The target is the polymerase nucleotidyl transferase domain-containing protein from Sphingomonas.

Target sequence: MTDSITAMRATSRRQDTSGPAMLLDPIDAPLVTRSSPHLMRLDAFKARFCAAPKRQQLWTSMISELHFMRSQGVPPMCLLIGGSFVGDGESPNDLDALVVYRLAPDARPDAIDVLLRRRREGLDLRFVAGDAGPVPLIKMSCFFHTLYQSRDRGGDQASYLIVLQD

Starting minibinder sequence: MIRELRRVISELMNTDDPEEREKLEKKLKEIIRRLVAKLEEKGLGDDPDSINALFAALAILQALKRRGYVSPSIVDELMEELREVMEKI

Nothing here is measured in a lab: the structures are computed, and each effect is judged from the predicted interface.

## Mutant 1: I9 and I60

With the starting binder as the reference, what happens when I9→L in helix 1 is combined with I60→Q in helix 3?

Result: The mutant ranks far worse. In the reference, the binder's I9 rests against the target's P109 and D110, and its I60 also meets D110. The mutant cannot be placed reliably on the target. Leucine branches differently and glutamine is polar, so either could spoil the fit around this target loop.

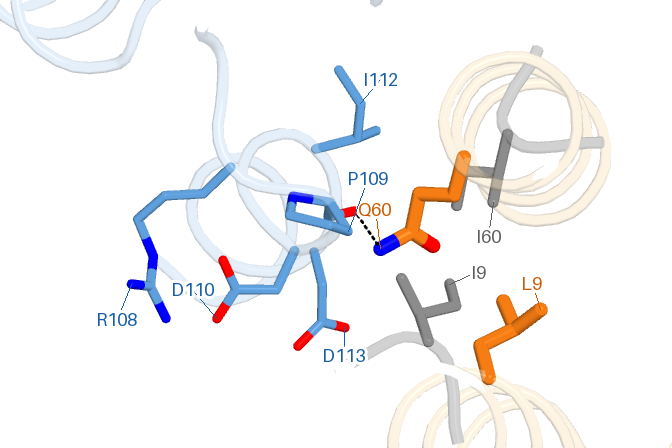
I9→L and I60→Q near target R108, P109 and D110, with old side chains in gray, new ones in orange and target residues in blue. In every panel, a dashed line is a polar contact in that particular model; the text goes by what most predictions agree on, which may be fewer bonds.

## Mutant 2: F55 and A63

How does helix 3 respond to F55→I together with A63→E?

Result: Predicted affinity decreases sharply, and the binder's position becomes uncertain. In the reference, F55 covers target P136 and M140, while A63 sits against target P109. Isoleucine may cover less of that hydrophobic surface, and glutamate may be too large and charged to lie beside the proline. Their effects cannot be separated here.

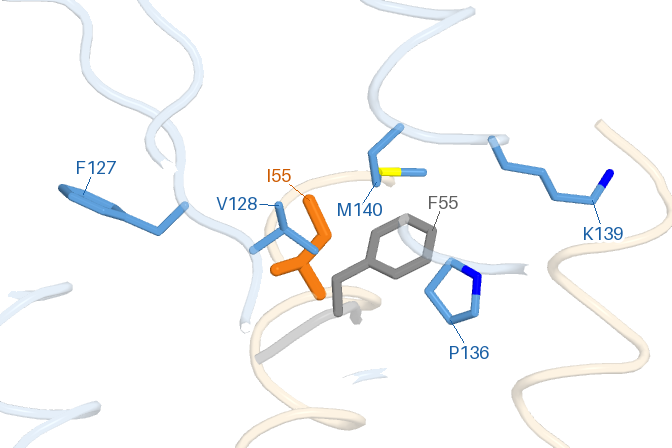
F55→I with target P136, K139 and M140.

## Mutant 3: P48 and R66

What follows from P48→D and R66→K, at opposite ends of helix 3?

Result: The pair is predicted to be strongly deleterious, leaving no dependable model of the complex. P48 ordinarily touches target R126 and F144, and R66 hydrogen-bonds to the backbone of target D131. Aspartate may be unwelcome beside an aromatic ring, or lysine may lack arginine's reach and bonding geometry despite sharing its charge.

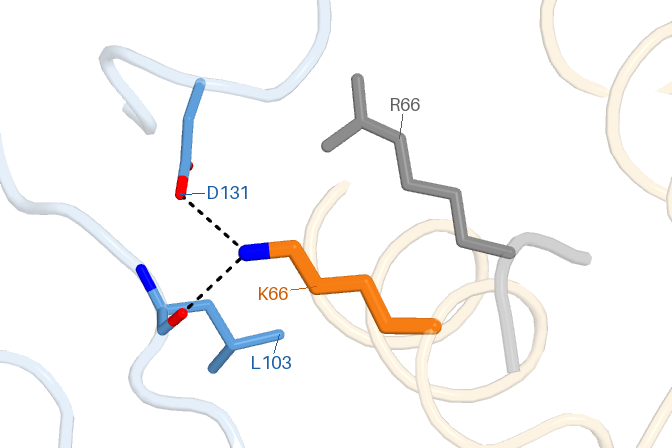
R66→K beside target L103 and D131.

## Mutant 4: I60

What does removing one carbon from helix 3, through I60→V, do?

Result: The mutation is predicted to be neutral and is not carried forward. Valine leans on target D110 just as isoleucine does, which suggests that the extra carbon adds little to this contact.

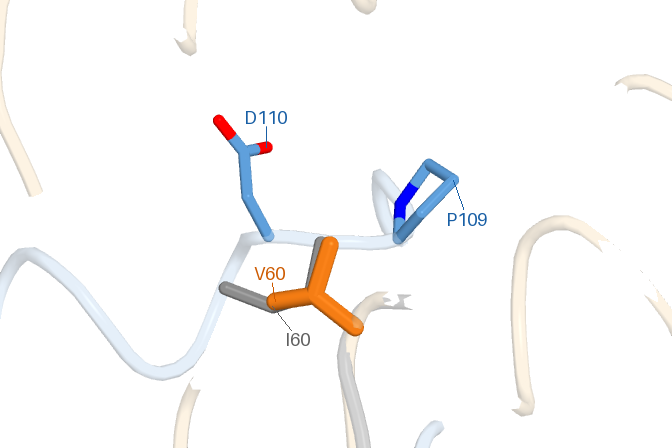
I60→V next to target P109 and D110.

## Mutant 5: I9 and N52

Suppose glutamine enters both helix 1 and helix 3, as I9→Q and N52→Q. Which way does the prediction move?

Result: The mutant comes out far behind, with no well-defined placement. In the reference, N52 lies against target R126 and hydrogen-bonds to the backbone of target F127. A longer side chain might misplace that amide, but the polar replacement for I9, beside target P109, could equally be responsible.

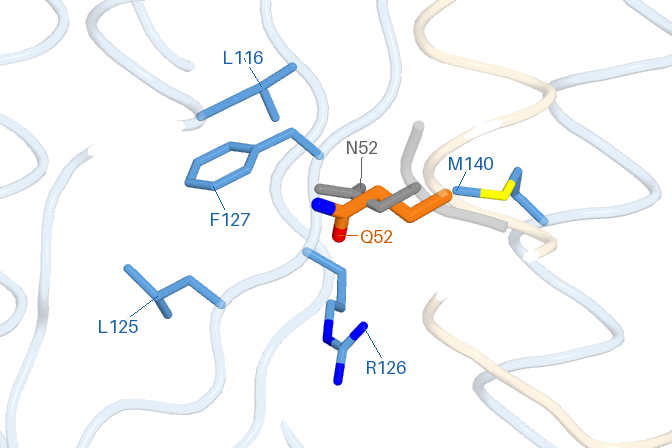
N52→Q among target L116, R126 and F127.

## Mutant 6: I9

What about a positive charge in helix 1, from I9→K alone?

Result: Predicted affinity decreases greatly. One might expect lysine to pair with target D110, but no trustworthy complex emerges to support that idea. Isoleucine's nonpolar contact with target P109 and D110 probably matters more than an opposite charge at this position.

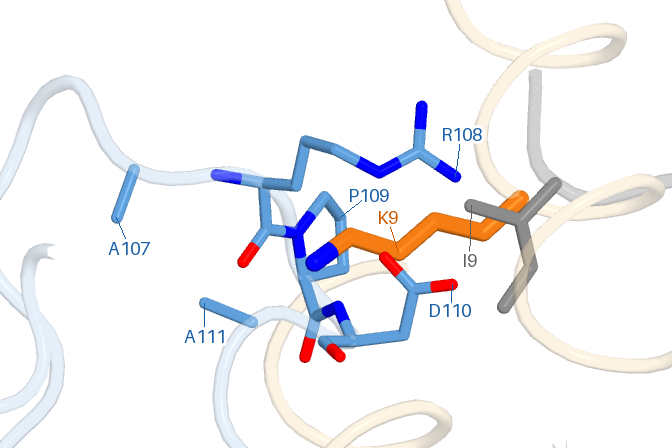
I9→K laid onto the reference pose, near target R108, P109 and D110.

## Mutant 7: R6 and I51

Where does the binder rank with R6→I in helix 1 and I51→L in helix 3?

Result: It ranks far worse, and its docking is unresolved. The reference's R6 forms a salt bridge with target D110 and a backbone hydrogen bond with target R108, while I51 nestles against target M140 and F143. Isoleucine cannot supply the salt bridge, and leucine may fit the hydrophobic patch less well, so both are suspects.

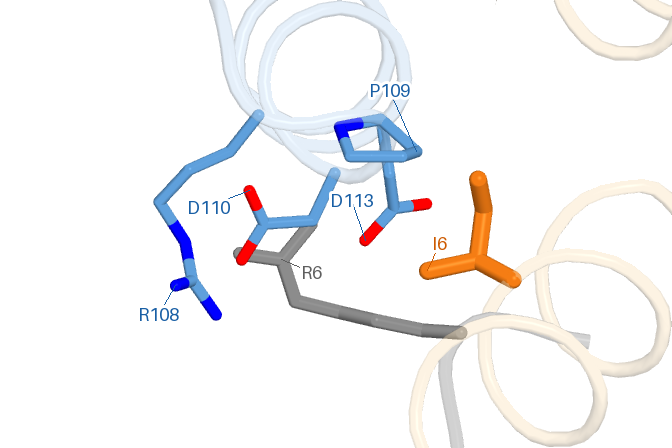
R6→I with target R108, P109, D110 and D113.

## Mutant 8: R6 and M86

What if helix 1 gives up an arginine and helix 4 gains one, through R6→Q and M86→R?

Result: This combination falls far behind in the prediction and has no reliable bound arrangement. Glutamine lacks the charge that pairs R6 with target D110. Meanwhile, M86 normally rests on target K139, where arginine would bring like charges together. Either change could account for the loss.

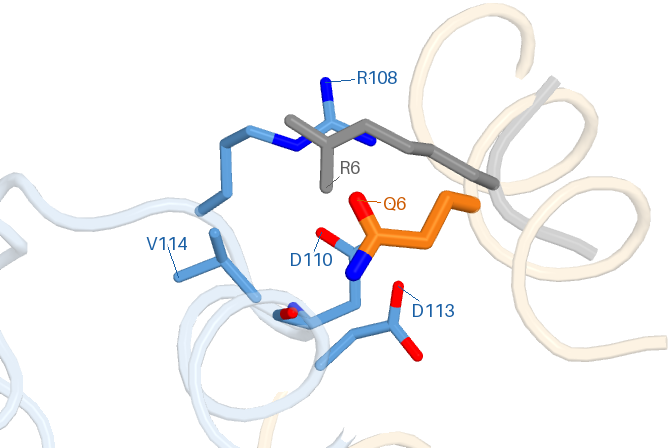
R6→Q superimposed on the reference pose, with target R108, D110 and D113.

## Mutant 9: F55 and I89

How do F55→H in helix 3 and I89→A at the binder's C-terminus fare?

Result: They are predicted to be strongly deleterious. Histidine keeps the contacts with target P136 and M140, reaches target V128 and adds a hydrogen bond to the P136 backbone. Alanine loses I89's faint contact with target K139 and F143. Burying a more polar ring may cost more than the new bond returns, although the terminal mutation may also contribute. Added contacts do not guarantee a better rank.

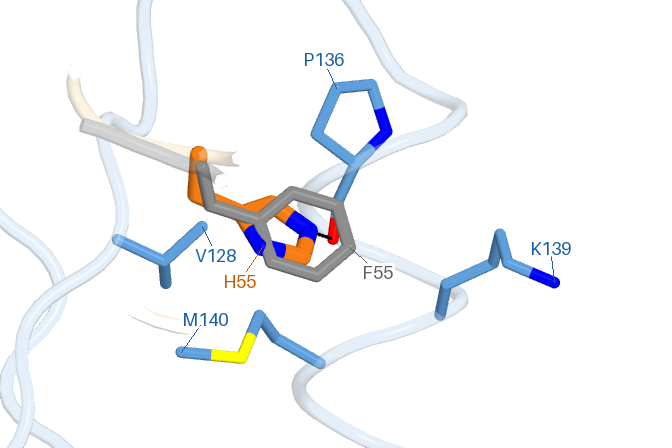
F55→H against target V128, P136, K139 and M140.

## Mutant 10: D49

What is the effect of D49→S, early in helix 3?

Result: Predicted affinity decreases steeply, and the binder has no settled position. D49 forms a salt bridge with target R126 that short, uncharged serine cannot reproduce. Since this mutation stands alone, the lost charge pair is a plausible explanation.

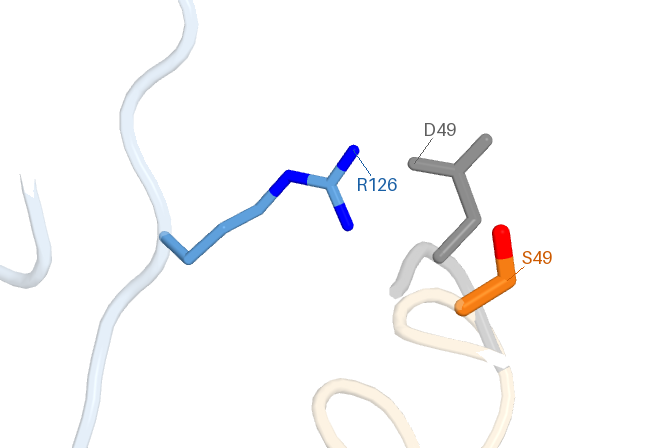
D49→S beside target R126.

## Mutant 11: Q62 and K88

What comes of two alanines, Q62→A in helix 3 and K88→A in helix 4?

Result: The mutant comes out ahead in the prediction and becomes the reference, carrying both mutations forward. A62 touches target A132 as glutamine does, and position 88 has no lasting target contact before or after. Elsewhere, R66 gains a salt bridge with target D131 and I89 a backbone hydrogen bond with target K139, while N52 loses its bond to target F127. Small, helix-favoring alanines may let the binder settle differently, but neither mutation can be credited alone.

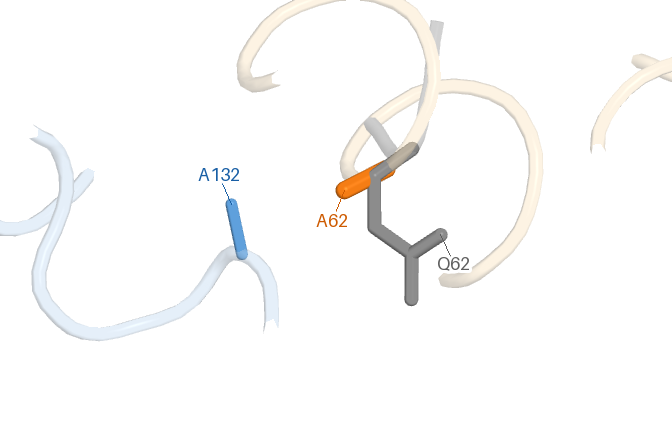
Q62→A next to target A132.

## Mutant 12: R6

Against this new reference, how does R6→Q behave by itself?

Result: It ranks far worse, without a convincing docked structure. The mutation is therefore damaging in the prediction even without M86→R. Although R6 lies near the like charge of target R108, its packing there and its salt bridge with target D110 appear to outweigh any repulsion.

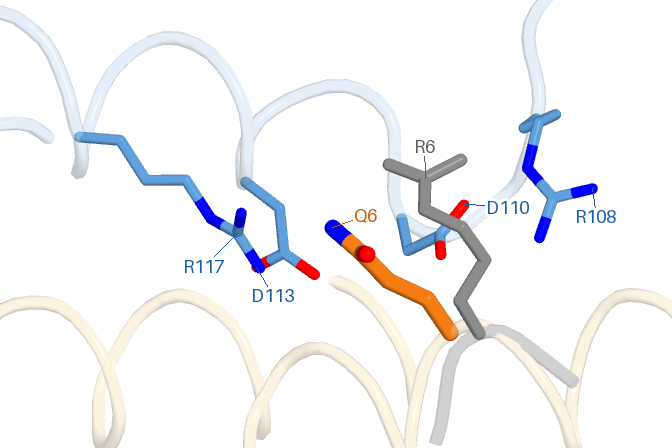
R6→Q overlaid on the reference pose, with target R108, D110, D113 and R117.

## Mutant 13: I9

How does helix 1 take a one-carbon trim, I9→V?

Result: The mutation is predicted to be deleterious, though less severely than I9→K. Valine still meets target P109 and D110, but contacts shift farther away. I51 leaves target M140, P48 trades packing on target R126 for F144, and N52 leaves target L116 while regaining its bond to target F127. Isoleucine's full bulk may help seat the whole binder.

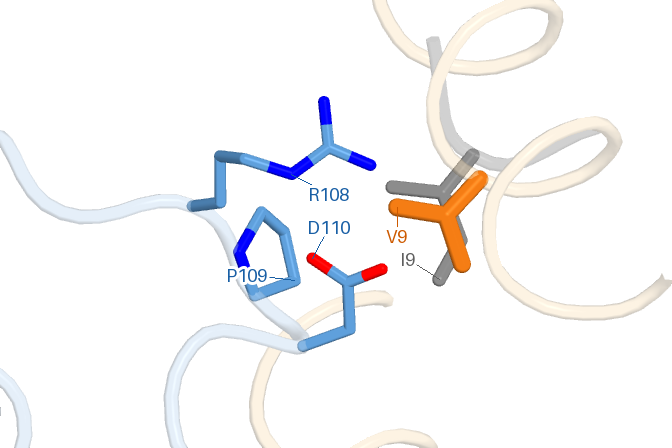
I9→V by target R108, P109 and D110.

## Mutant 14: A56

What happens when A56→M lengthens a side chain midway along helix 3?

Result: The mutant lands far behind in the prediction. Alanine only grazes target I112 and L116, whereas methionine presses against both and reaches target F127. However, I51 loses target M140, N52 loses target L116, and P48 shifts from target R126 to F144. The added bulk may push the helix out of its preferred seat, even though the chemistry matches these hydrophobic neighbors.

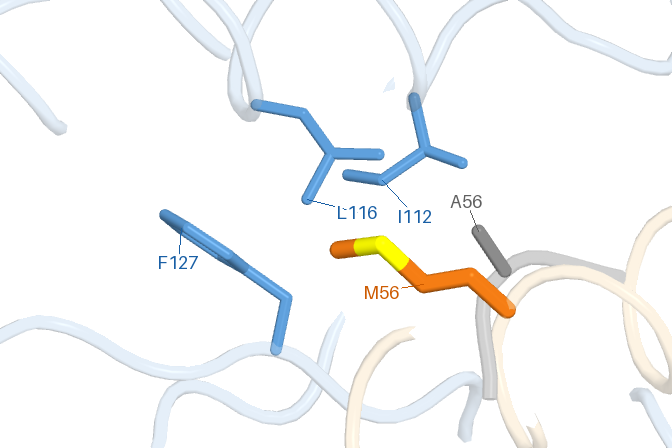
A56→M among target I112, L116 and F127.

## Mutant 15: A59 and L64

What should we expect from A59→S and L64→I, both in helix 3?

Result: There is a large decrease in predicted affinity, and the binding geometry is left unclear. In the reference, A59 brushes target Y101, A129 and A132, and L64 lies on target P109. Serine might bury an unpaired hydroxyl, or isoleucine's branch near the backbone might disturb the packing. This pair cannot tell us which.

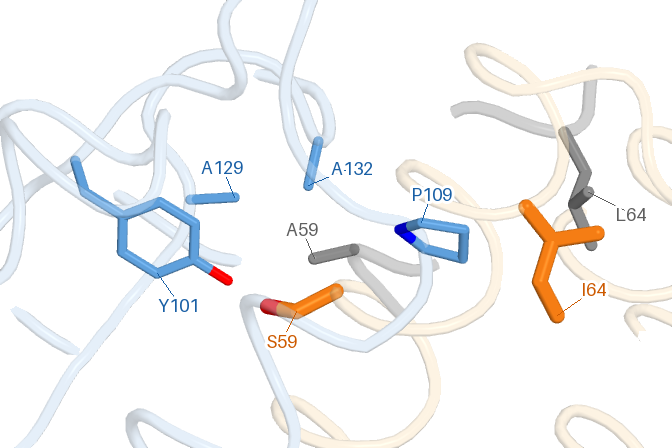
A59→S and L64→I with target Y101, P109, A129 and A132.

## Mutant 16: P48

How does P48→L, at the start of helix 3, compare with the reference?

Result: It is predicted to be beneficial, and this mutant becomes the reference. Where proline rests only on target R126, leucine keeps that contact and extends to target F143, F144 and L147. This hydrophobic face of a target helix probably suits the longer nonpolar side chain. N52 also recovers its hydrogen bond to target F127, but it does so in mutants 13 and 14 too, so that bond alone is unlikely to explain the gain.

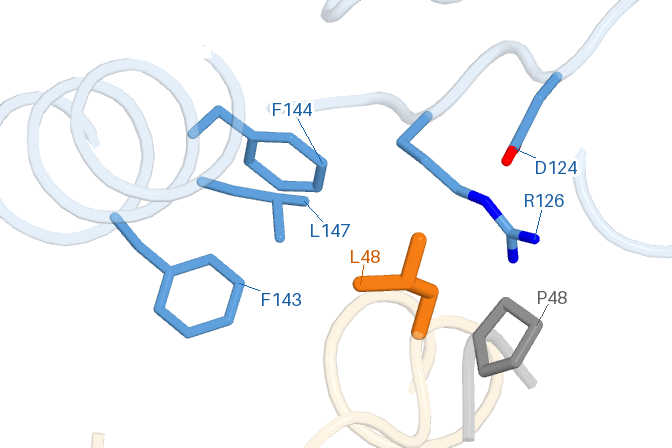
P48→L with target R126, F143, F144 and L147.

## Mutant 17: I9

Back in helix 1, what does I9→T do?

Result: The mutant ranks far worse and cannot be positioned with confidence. Threonine is close to valine in shape, but has a hydroxyl in place of a methyl group. Its heavier loss, albeit against a different reference, suggests that the contact with target P109 and D110 depends on nonpolar character as well as size.

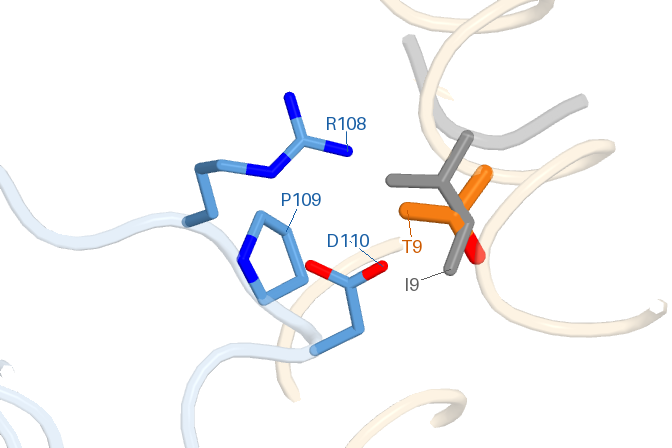
I9→T near target R108, P109 and D110.

## Mutant 18: I9 and G45

And if I9→T is joined by G45→F, in the loop before helix 3?

Result: The pair is predicted to be strongly deleterious, again with no credible placement. G45 only skims target F143, and nothing shows whether phenylalanine would engage that ring. Because I9→T alone already causes a large drop, the effect of G45→F remains unknown.

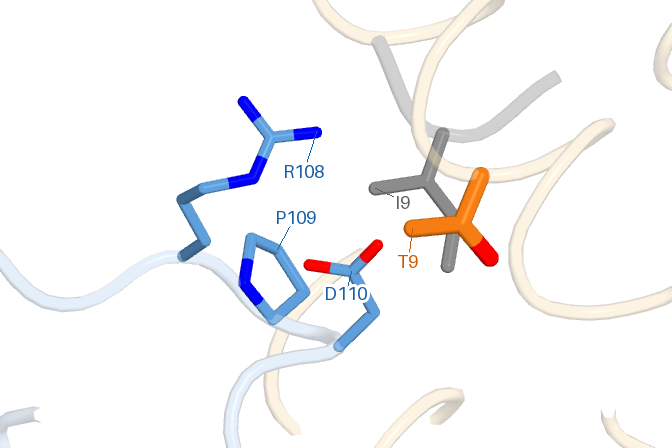
I9→T in the double mutant, with target R108, P109 and D110.

## What the target asks of a binder

The best design is mutant 16, which carries P48→L, Q62→A and K88→A and ranks far better than the start in the prediction.

Final sequence: MIRELRRVISELMNTDDPEEREKLEKKLKEIIRRLVAKLEEKGLGDDLDSINALFAALAILAALKRRGYVSPSIVDELMEELREVMEAI

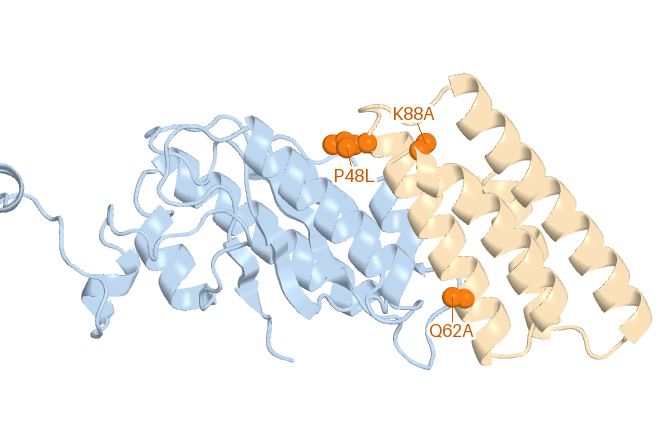
The whole final complex, with the target in pale blue, the binder in pale orange and side chains that differ from the start as orange spheres.

At the target loop around P109 and D110, the predictions favor closely fitted nonpolar side chains. Binder position 9 prefers isoleucine to smaller, polar or charged replacements, whereas position 60 accepts valine too. The binder's A63, L64 and Y69 also gather on P109, and its R67 hydrogen-bonds to the loop's backbone. Arginine is favored over glutamine at binder position 6, although its salt bridge with target D110 is absent from the final model.

Along the target helix spanning P136 to L147, the predictions favor hydrophobic coverage, most clearly from leucine at binder position 48. The binder's I51 and F55 also seem worth keeping, though that evidence comes only from double mutants. Nearby, aspartate is favored at binder position 49, opposite target R126. The best design also pairs its R66 with target D131 and has alanines at positions 62 and 88, which are supported only as a pair.

The predictions argue against shrinking binder position 9 or making it polar, against removing the charges of R6 or D49, and against crowding position 56 with methionine. Extra hydrophobic bulk appears to help only where the rest of the interface can stay in place.